The target is the bacterial BREX-3 system P-loop-containing protein BrxF.

Target sequence: MAPPLSNQVAAKIEKARQLYHRLVIVVGPPRSGKTSALRDLHDEHGWPLVNVNLALSEKLLELTAKQRALRVARIVDDIVQDQAGDTVLLDNIEMLFHPELKQDPLRLLQSLSRNRTIVATWRGVQLGSSLTYAAPDHPEFRRFEEPQALIVSSGDVPGSSGATSTQEHSA

Starting minibinder: MAFIELKSGKSLALVGEDDDAITFLLLYIEGDDDIMKEAIKELQRRYNKPVTAEPITLNGKKFYELTVKLR

Here is the predicted structure of the unmutated complex.
Amino acid sequence: MAPPLSNQVAAKIEKARQLYHRLVIVVGPPRSGKTSALRDLHDEHGWPLVNVNLALSEKLLELTAKQRALRVARIVDDIVQDQAGDTVLLDNIEMLFHPELKQDPLRLLQSLSRNRTIVATWRGVQLGSSLTYAAPDHPEFRRFEEPQALIVSSGDVPGSSGATSTQEHSA
Amino acid sequence: MAFIELKSGKSLALVGEDDDAITFLLLYIEGDDDIMKEAIKELQRRYNKPVTAEPITLNGKKFYELTVKLR
Repeated sequence: MAPPLSNQVAAKIEKARQLYHRLVIVVGPPRSGKTSALRDLHDEHGWPLVNVNLALSEKLLELTAKQRALRVARIVDDIVQDQAGDTVLLDNIEMLFHPELKQDPLRLLQSLSRNRTIVATWRGVQLGSSLTYAAPDHPEFRRFEEPQALIVSSGDVPGSSGATSTQEHSA
Repeated sequence: MAFIELKSGKSLALVGEDDDAITFLLLYIEGDDDIMKEAIKELQRRYNKPVTAEPITLNGKKFYELTVKLR
């Protein structure tokens, strides 16, 4: 039996502390238990939990679209720096993928993870050594090769080693 | 989509989604309900579902929280 998702994430957090990018990505489809896992970790360990879409919205809605693109990376950095402790849990990061913000969300998360252990939920799929965001036919679809992050799948993971996930098999 | 741009130039931001509801934020403007009404109409048009709006305060700032009821 696989351990609970929250326990799998906690194990990756421990491993991430020794890495250059201390980043853990919890990847899976919407409503696959990612939020519940982060909430459990928050309740158990006291690690701050941030709803990124919400925190960004309260700061970005006052700005024009151009100002949002210019400022969003600094705003995210400030939100994370305001959190106490060495580990920060980030949920609901979909706003970072919005084309008008002109961000590279993976590079942003990697940058944040240099000084802190960062856990981020991610709506997508791990396919071998690559990480995708959204479905392939979605306008915001993106593919990242070798993301330099520890990845935990919230969906069913076909095989533990050597297995390749495809769109014909749910992640 | 994370942002929905209204004809007035204001934006709705998607902040949550579950089986029961989709939740958006909109800046609150004192004395100007027209933008809130525009947002409700746009969400009703997109989702064909009941939409409610209520004021909330986050970190000392006022917003409308709009809820699209899926169930």

Every structure and every verdict on binding here is computed rather than measured.

## Step 1: L25->W

Binder L25, on strand 3, rests against target L54. With tryptophan there, the design is predicted to bind more weakly. W25 still meets L54 and finds no new partner, so its extra bulk probably fits poorly.

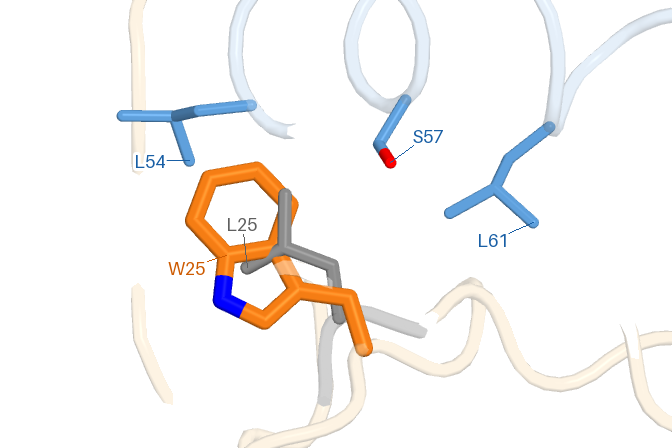
L25->W, with the old side chain in gray, the new one in orange, and target L54, S57 and L61 in blue. These views use one predicted model apiece and draw its polar contacts as dashes; the text counts only contacts that most of the models share.

## Step 2: G16->Y

G16, on the binder's strand 2, has no lasting contact with the target. Tyrosine is predicted to stabilize the complex, and this design becomes the incumbent. Y16 only grazes target N92 and R123, but binder A2 gains a backbone hydrogen bond to target E100, and binder D18 a salt bridge to target R31. Replacing a flexible glycine may steady the strand.

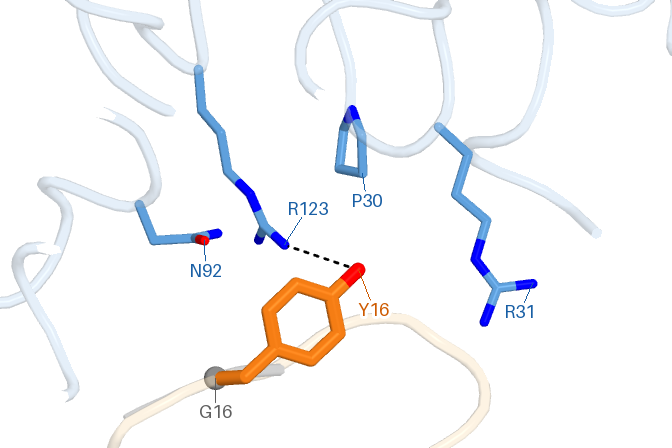
G16->Y near target P30, R31, N92 and R123, with the old binder laid onto the new pose.

## Step 3: A2->L

Binder loop residue A2 lies against target H98 and E100, with a backbone hydrogen bond to the latter. The modelled interface deteriorates with leucine. L2 reaches target M95, H98 and L101, but binder positions 2 and 3 lose their backbone bonds to E100, and binder E5 loses its salt bridge to target R68. The larger side chain seems to displace the N-terminal segment.

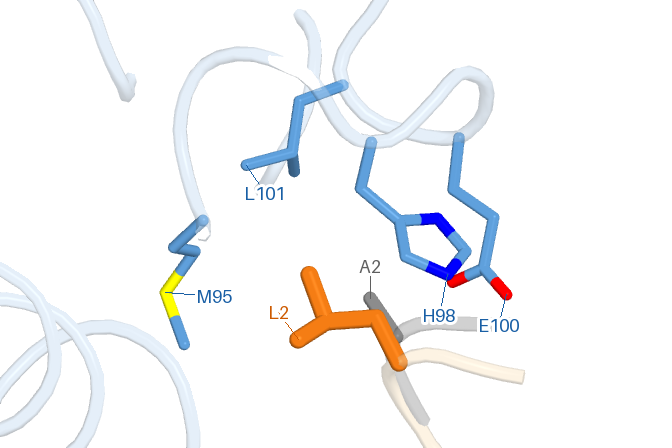
A2->L beside target M95, H98, E100 and L101.

## Step 4: R71->W

The binder's C-terminal R71 makes no consistent target contact. This mutation is predicted to weaken binding. W71 makes none either, so the contacts do not explain the result.

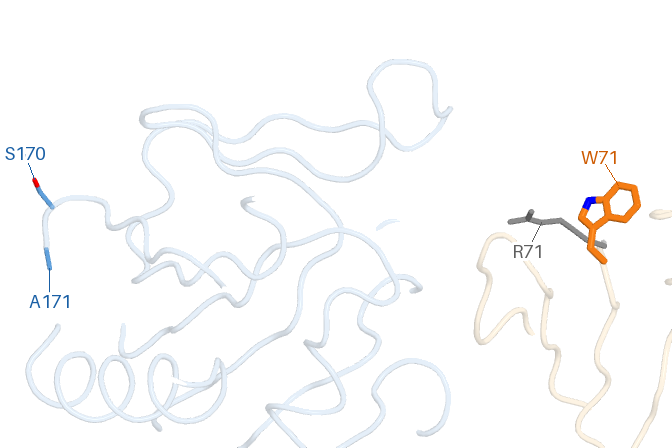
R71->W with target S170 and A171.

## Step 5: F63->W

On binder strand 5, F63 leans on E58 and L61 of a target helix. Tryptophan is predicted to destabilize the complex severely. W63 keeps both partners, yet the binder's A2, E5 and D18 lose their polar links to the target. Accommodating the larger ring may shift the whole binder.

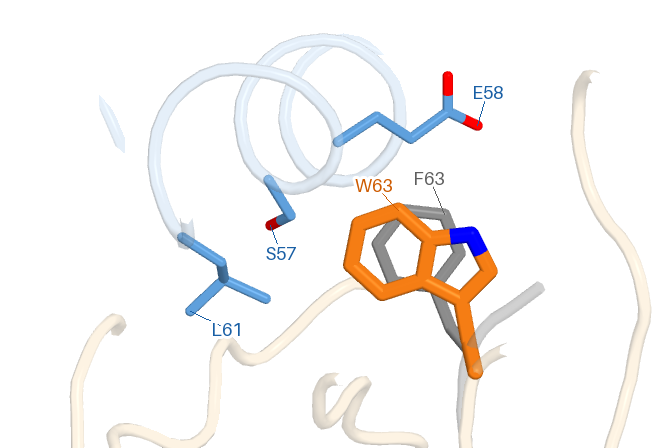
F63->W beside target S57, E58 and L61.

## Step 6: V15->L

V15, on binder strand 2, touches target N53 and L54 and forms a backbone hydrogen bond with N53. Predicted binding is essentially unchanged with leucine, so the incumbent stays. L15 makes the same contacts, suggesting there is room for a slightly larger aliphatic group.

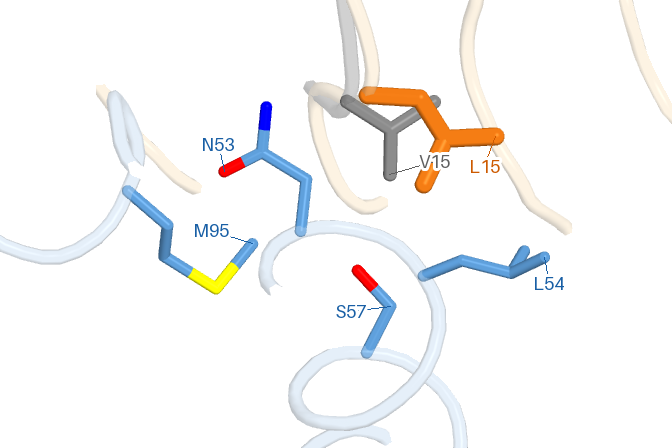
V15->L among target N53, L54, S57 and M95.

## Step 7: A13->N

Binder A13, also on strand 2, sits against target L61. The asparagine variant is predicted to bind far more weakly. It cannot be placed reliably on the target, so there are no new contacts to interpret. One possibility is that the amide would be buried without suitable partners.

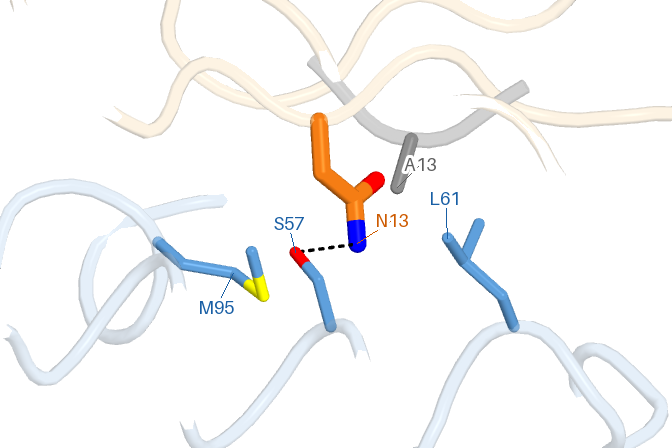
A13->N with target S57, L61 and M95.

## Step 8: E17->M

Further along binder strand 2, E17 has a backbone hydrogen bond to target R123. Methionine is predicted to weaken binding. That bond survives, while the one between binder F3 and target E100 disappears. Removing a negative charge near an arginine may also cost some attraction.

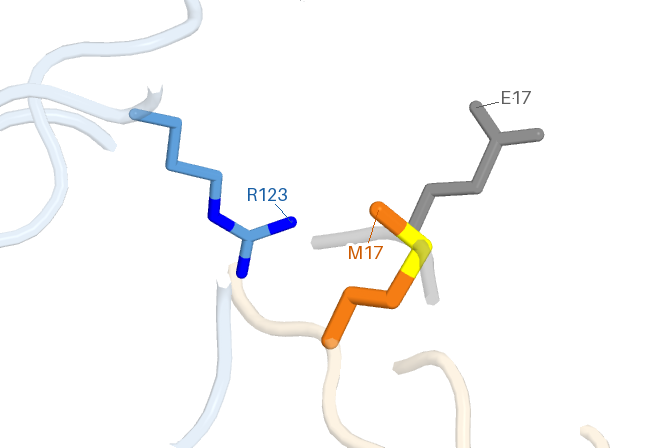
E17->M next to target R123.

## Step 9: L14->A

Binder L14, on strand 2, only brushes target M95 and H98. Trimming it to alanine leaves the modelled interface about as good, and the incumbent keeps leucine. A14 brushes the same pair, so this side chain probably contributes little here.

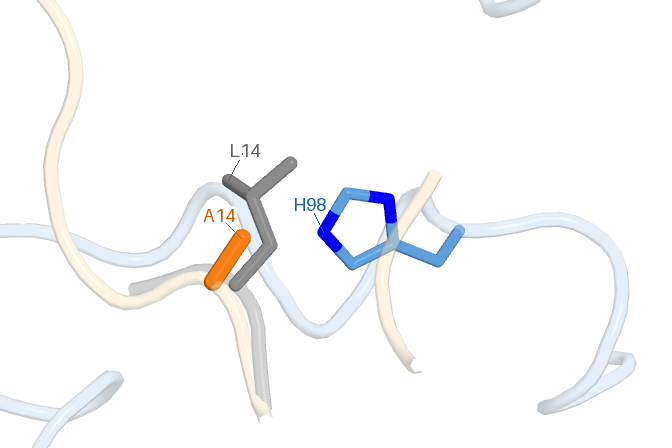
L14->A near target H98.

## Step 10: K61->H

The binder's K61, on strand 5, forms a salt bridge with the target's E62. Histidine is predicted to destabilize the complex. H61 holds no steady contact, probably because it is shorter and mostly uncharged. Binder A2 and F3 also trade their backbone bonds to target E100 for packing on M95 and H98, and binder V15 switches its backbone bond from target N53 to N51.

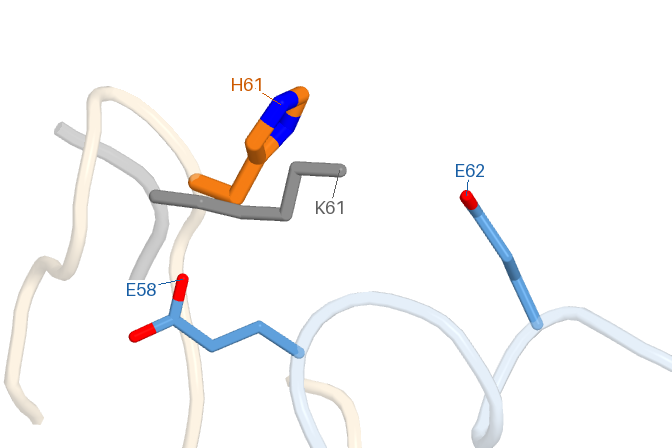
K61->H with target E58 and E62.

## Step 11: V15->I

Binder V15 still contacts target N53 and L54. With isoleucine the modelled interface improves, and the mutation joins Y16 in the incumbent. I15 has the same partners and backbone bond, so the contacts alone give no reason. Since leucine was neutral, the benefit may come from adding a carbon while keeping the beta branching that suits a strand.

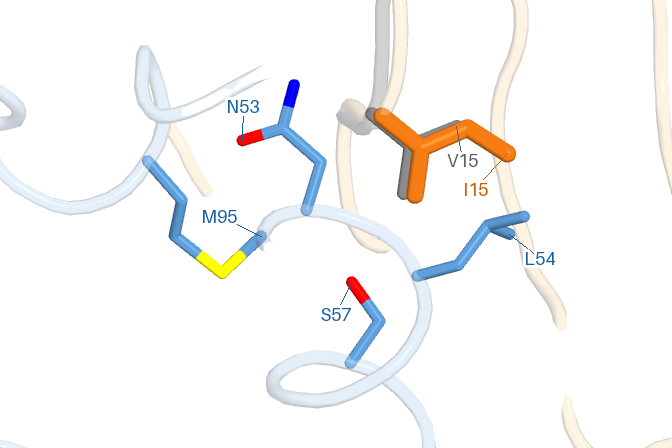
V15->I among target N53, L54, S57 and M95.

## Step 12: A2->L

This mutation returns with I15 in place, binder A2 again touching target H98 and bonding through the backbone to E100. The variant is predicted to bind more weakly. L2 contacts target M95, H98 and L101 and moves its backbone bond to H98, while binder F3 loses M95. Leucine may be competing with its neighbour for one patch.

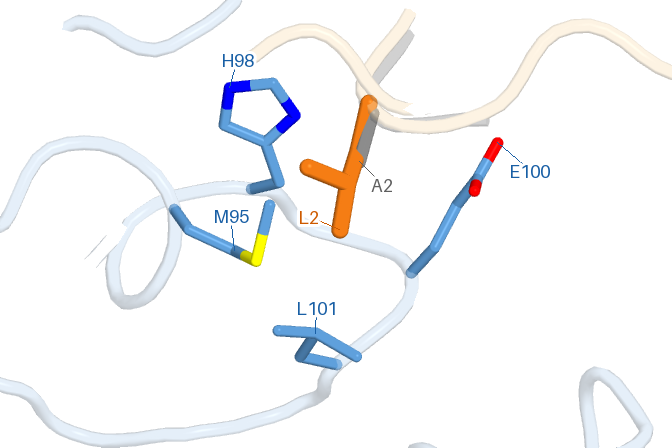
A2->L with target M95, H98, E100 and L101.

## Step 13: F3->V

F3, on binder strand 1, nestles among target L60, L61, R68 and M95, with a backbone bond to E100. Valine makes little difference to predicted binding, and the incumbent stands. V3 touches only target H98, and several other contacts lapse, but binder M1 picks up target P139 and binder A2 picks up target E94. This rearrangement may offset the lost ring.

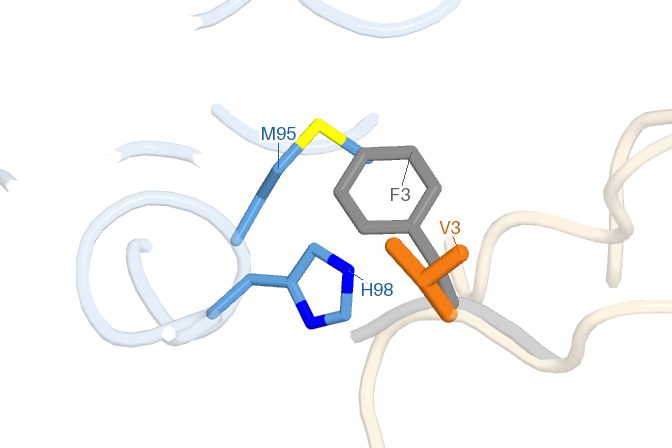
F3->V near target M95 and H98, with the old binder laid onto the new pose.

## Step 14: F3->Q

Glutamine now replaces the same binder phenylalanine amid target L60, L61, R68 and M95. The modelled interface deteriorates sharply. Like valine, Q3 touches only target H98, but without the new contacts at binder M1 and A2, and polar bonds around strand 2 are reshuffled. The contrast suggests that this position needs a nonpolar side chain more than it needs a ring.

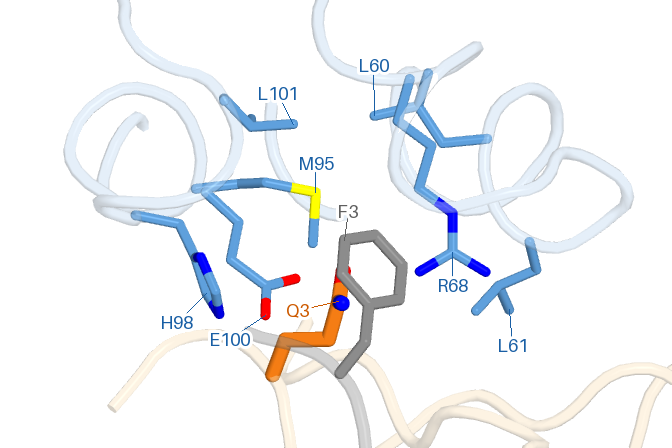
F3->Q amid target L60, L61, R68, M95 and H98.

## Step 15: A13->D

Binder A13, whose only partner is target L61, becomes aspartate. The design is predicted to bind more tightly and takes over as the incumbent. D13 forms a salt bridge with target R68, hydrogen-bonds to S57, and lies against S57, L61 and M95. Binder F3 moves from target L60 and L61 to A65. Charge pairing plausibly explains the difference from the similarly sized asparagine, although that was tried before I15 was present.

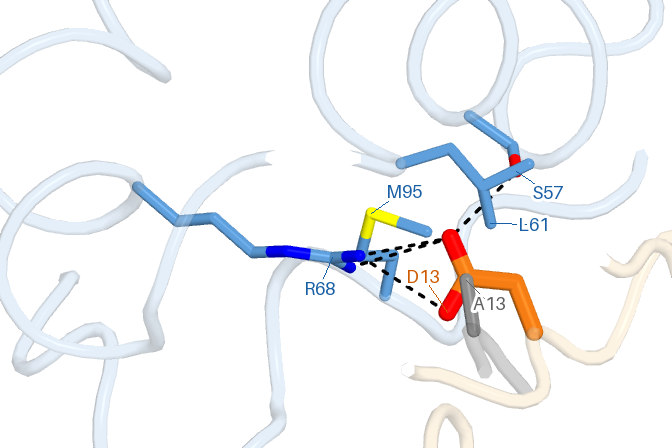
A13->D among target S57, L61, R68 and M95.

## Step 16: S11->D

S11, on binder strand 2, hydrogen-bonds to target R68. Aspartate here is predicted to weaken binding greatly. D11 does form a salt bridge with R68, but binder F3 loses target A65 and R68, and binder A2 loses target M95. A second carboxylate may repel nearby D13 and draw the arginine away from F3.

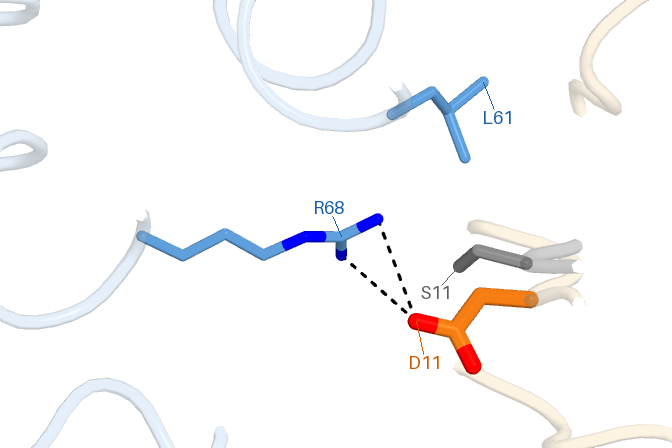
S11->D beside target L61 and R68.

## Step 17: L25->T

In the incumbent, binder L25 lies against target S57 and L61. Threonine is predicted to destabilize the complex markedly. T25 hydrogen-bonds to S57 but gives up the packing, while binder D13 loses target L61 and binder K61 loses target E62. A small polar group apparently cannot replace leucine's coverage of this helix.

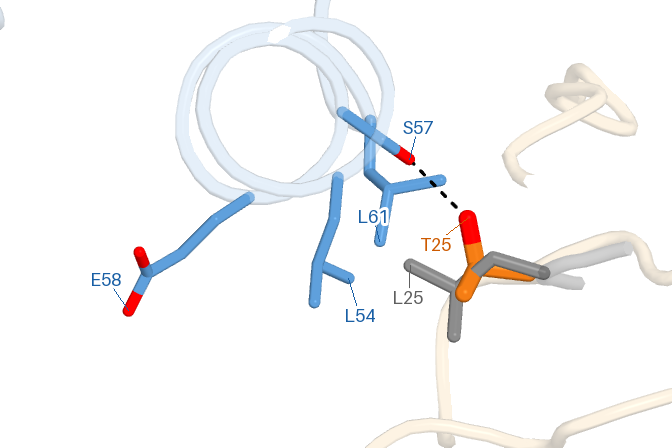
L25->T with target L54, S57, E58 and L61.

## Step 18: Y16->S

Binder Y16 now makes only glancing contact with target T35, R39, N51 and N92. Serine is predicted to strengthen binding and is kept. S16 just skims N51 and N92, while binder I15 regains its backbone bond to target N53, binder L14 meets target E94, and binder A2 returns to target H98. Serine may restrain the backbone more than glycine does, yet let the strand settle closer than tyrosine allows.

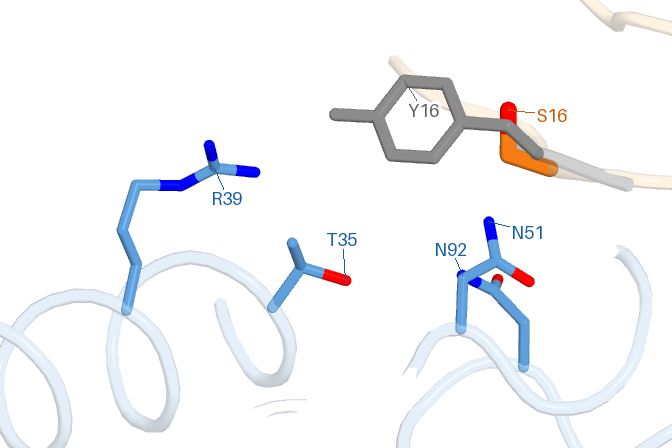
Y16->S near target T35, R39, N51 and N92.

## The resulting design

The best design carries A13->D, V15->I and G16->S, the last reached by way of tyrosine. It is predicted to bind far more tightly than the starting minibinder, with a confidently modelled interface.

Final sequence: MAFIELKSGKSLDLISEDDDAITFLLLYIEGDDDIMKEAIKELQRRYNKPVTAEPITLNGKKFYELTVKLR

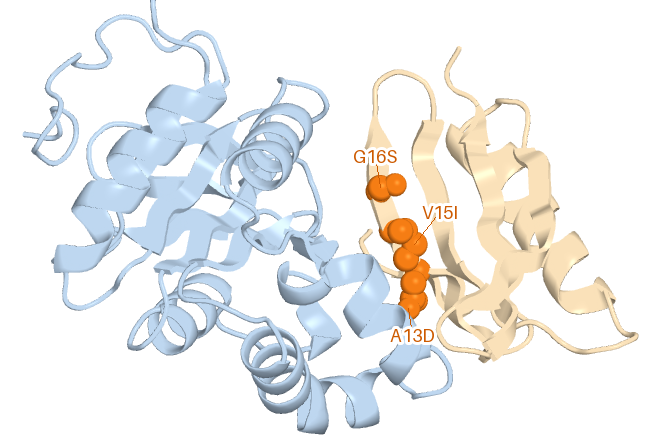
The whole final complex, with the target pale blue, the binder pale orange, and side chains that differ from the start as orange spheres.

Against BrxF, the predictions favor a binder whose sheet covers the target's helical stretch from N53 to L61. Binder strand 2 carries much of the interface, with aspartate at 13 for target S57 and R68, neutral serine at 11 for the same arginine, and isoleucine at 15 over target L54. Serine suits position 16, beside the backbone bonds to target N51 and N53, and glutamate suits 17, where it ends up paired with target R31 and R123.

Elsewhere on the binder, the models prefer L25 and F63 against the helix and K61 opposite target E62. At the N-terminus they favor a small alanine at 2 and a nonpolar residue at 3, near target M95 and H98. They argue against extra bulk at binder positions 2, 25 and 63, polar replacements at 3 and 25, asparagine at 13, removing the charges at 17 and 61, and a second acid at 11 beside D13.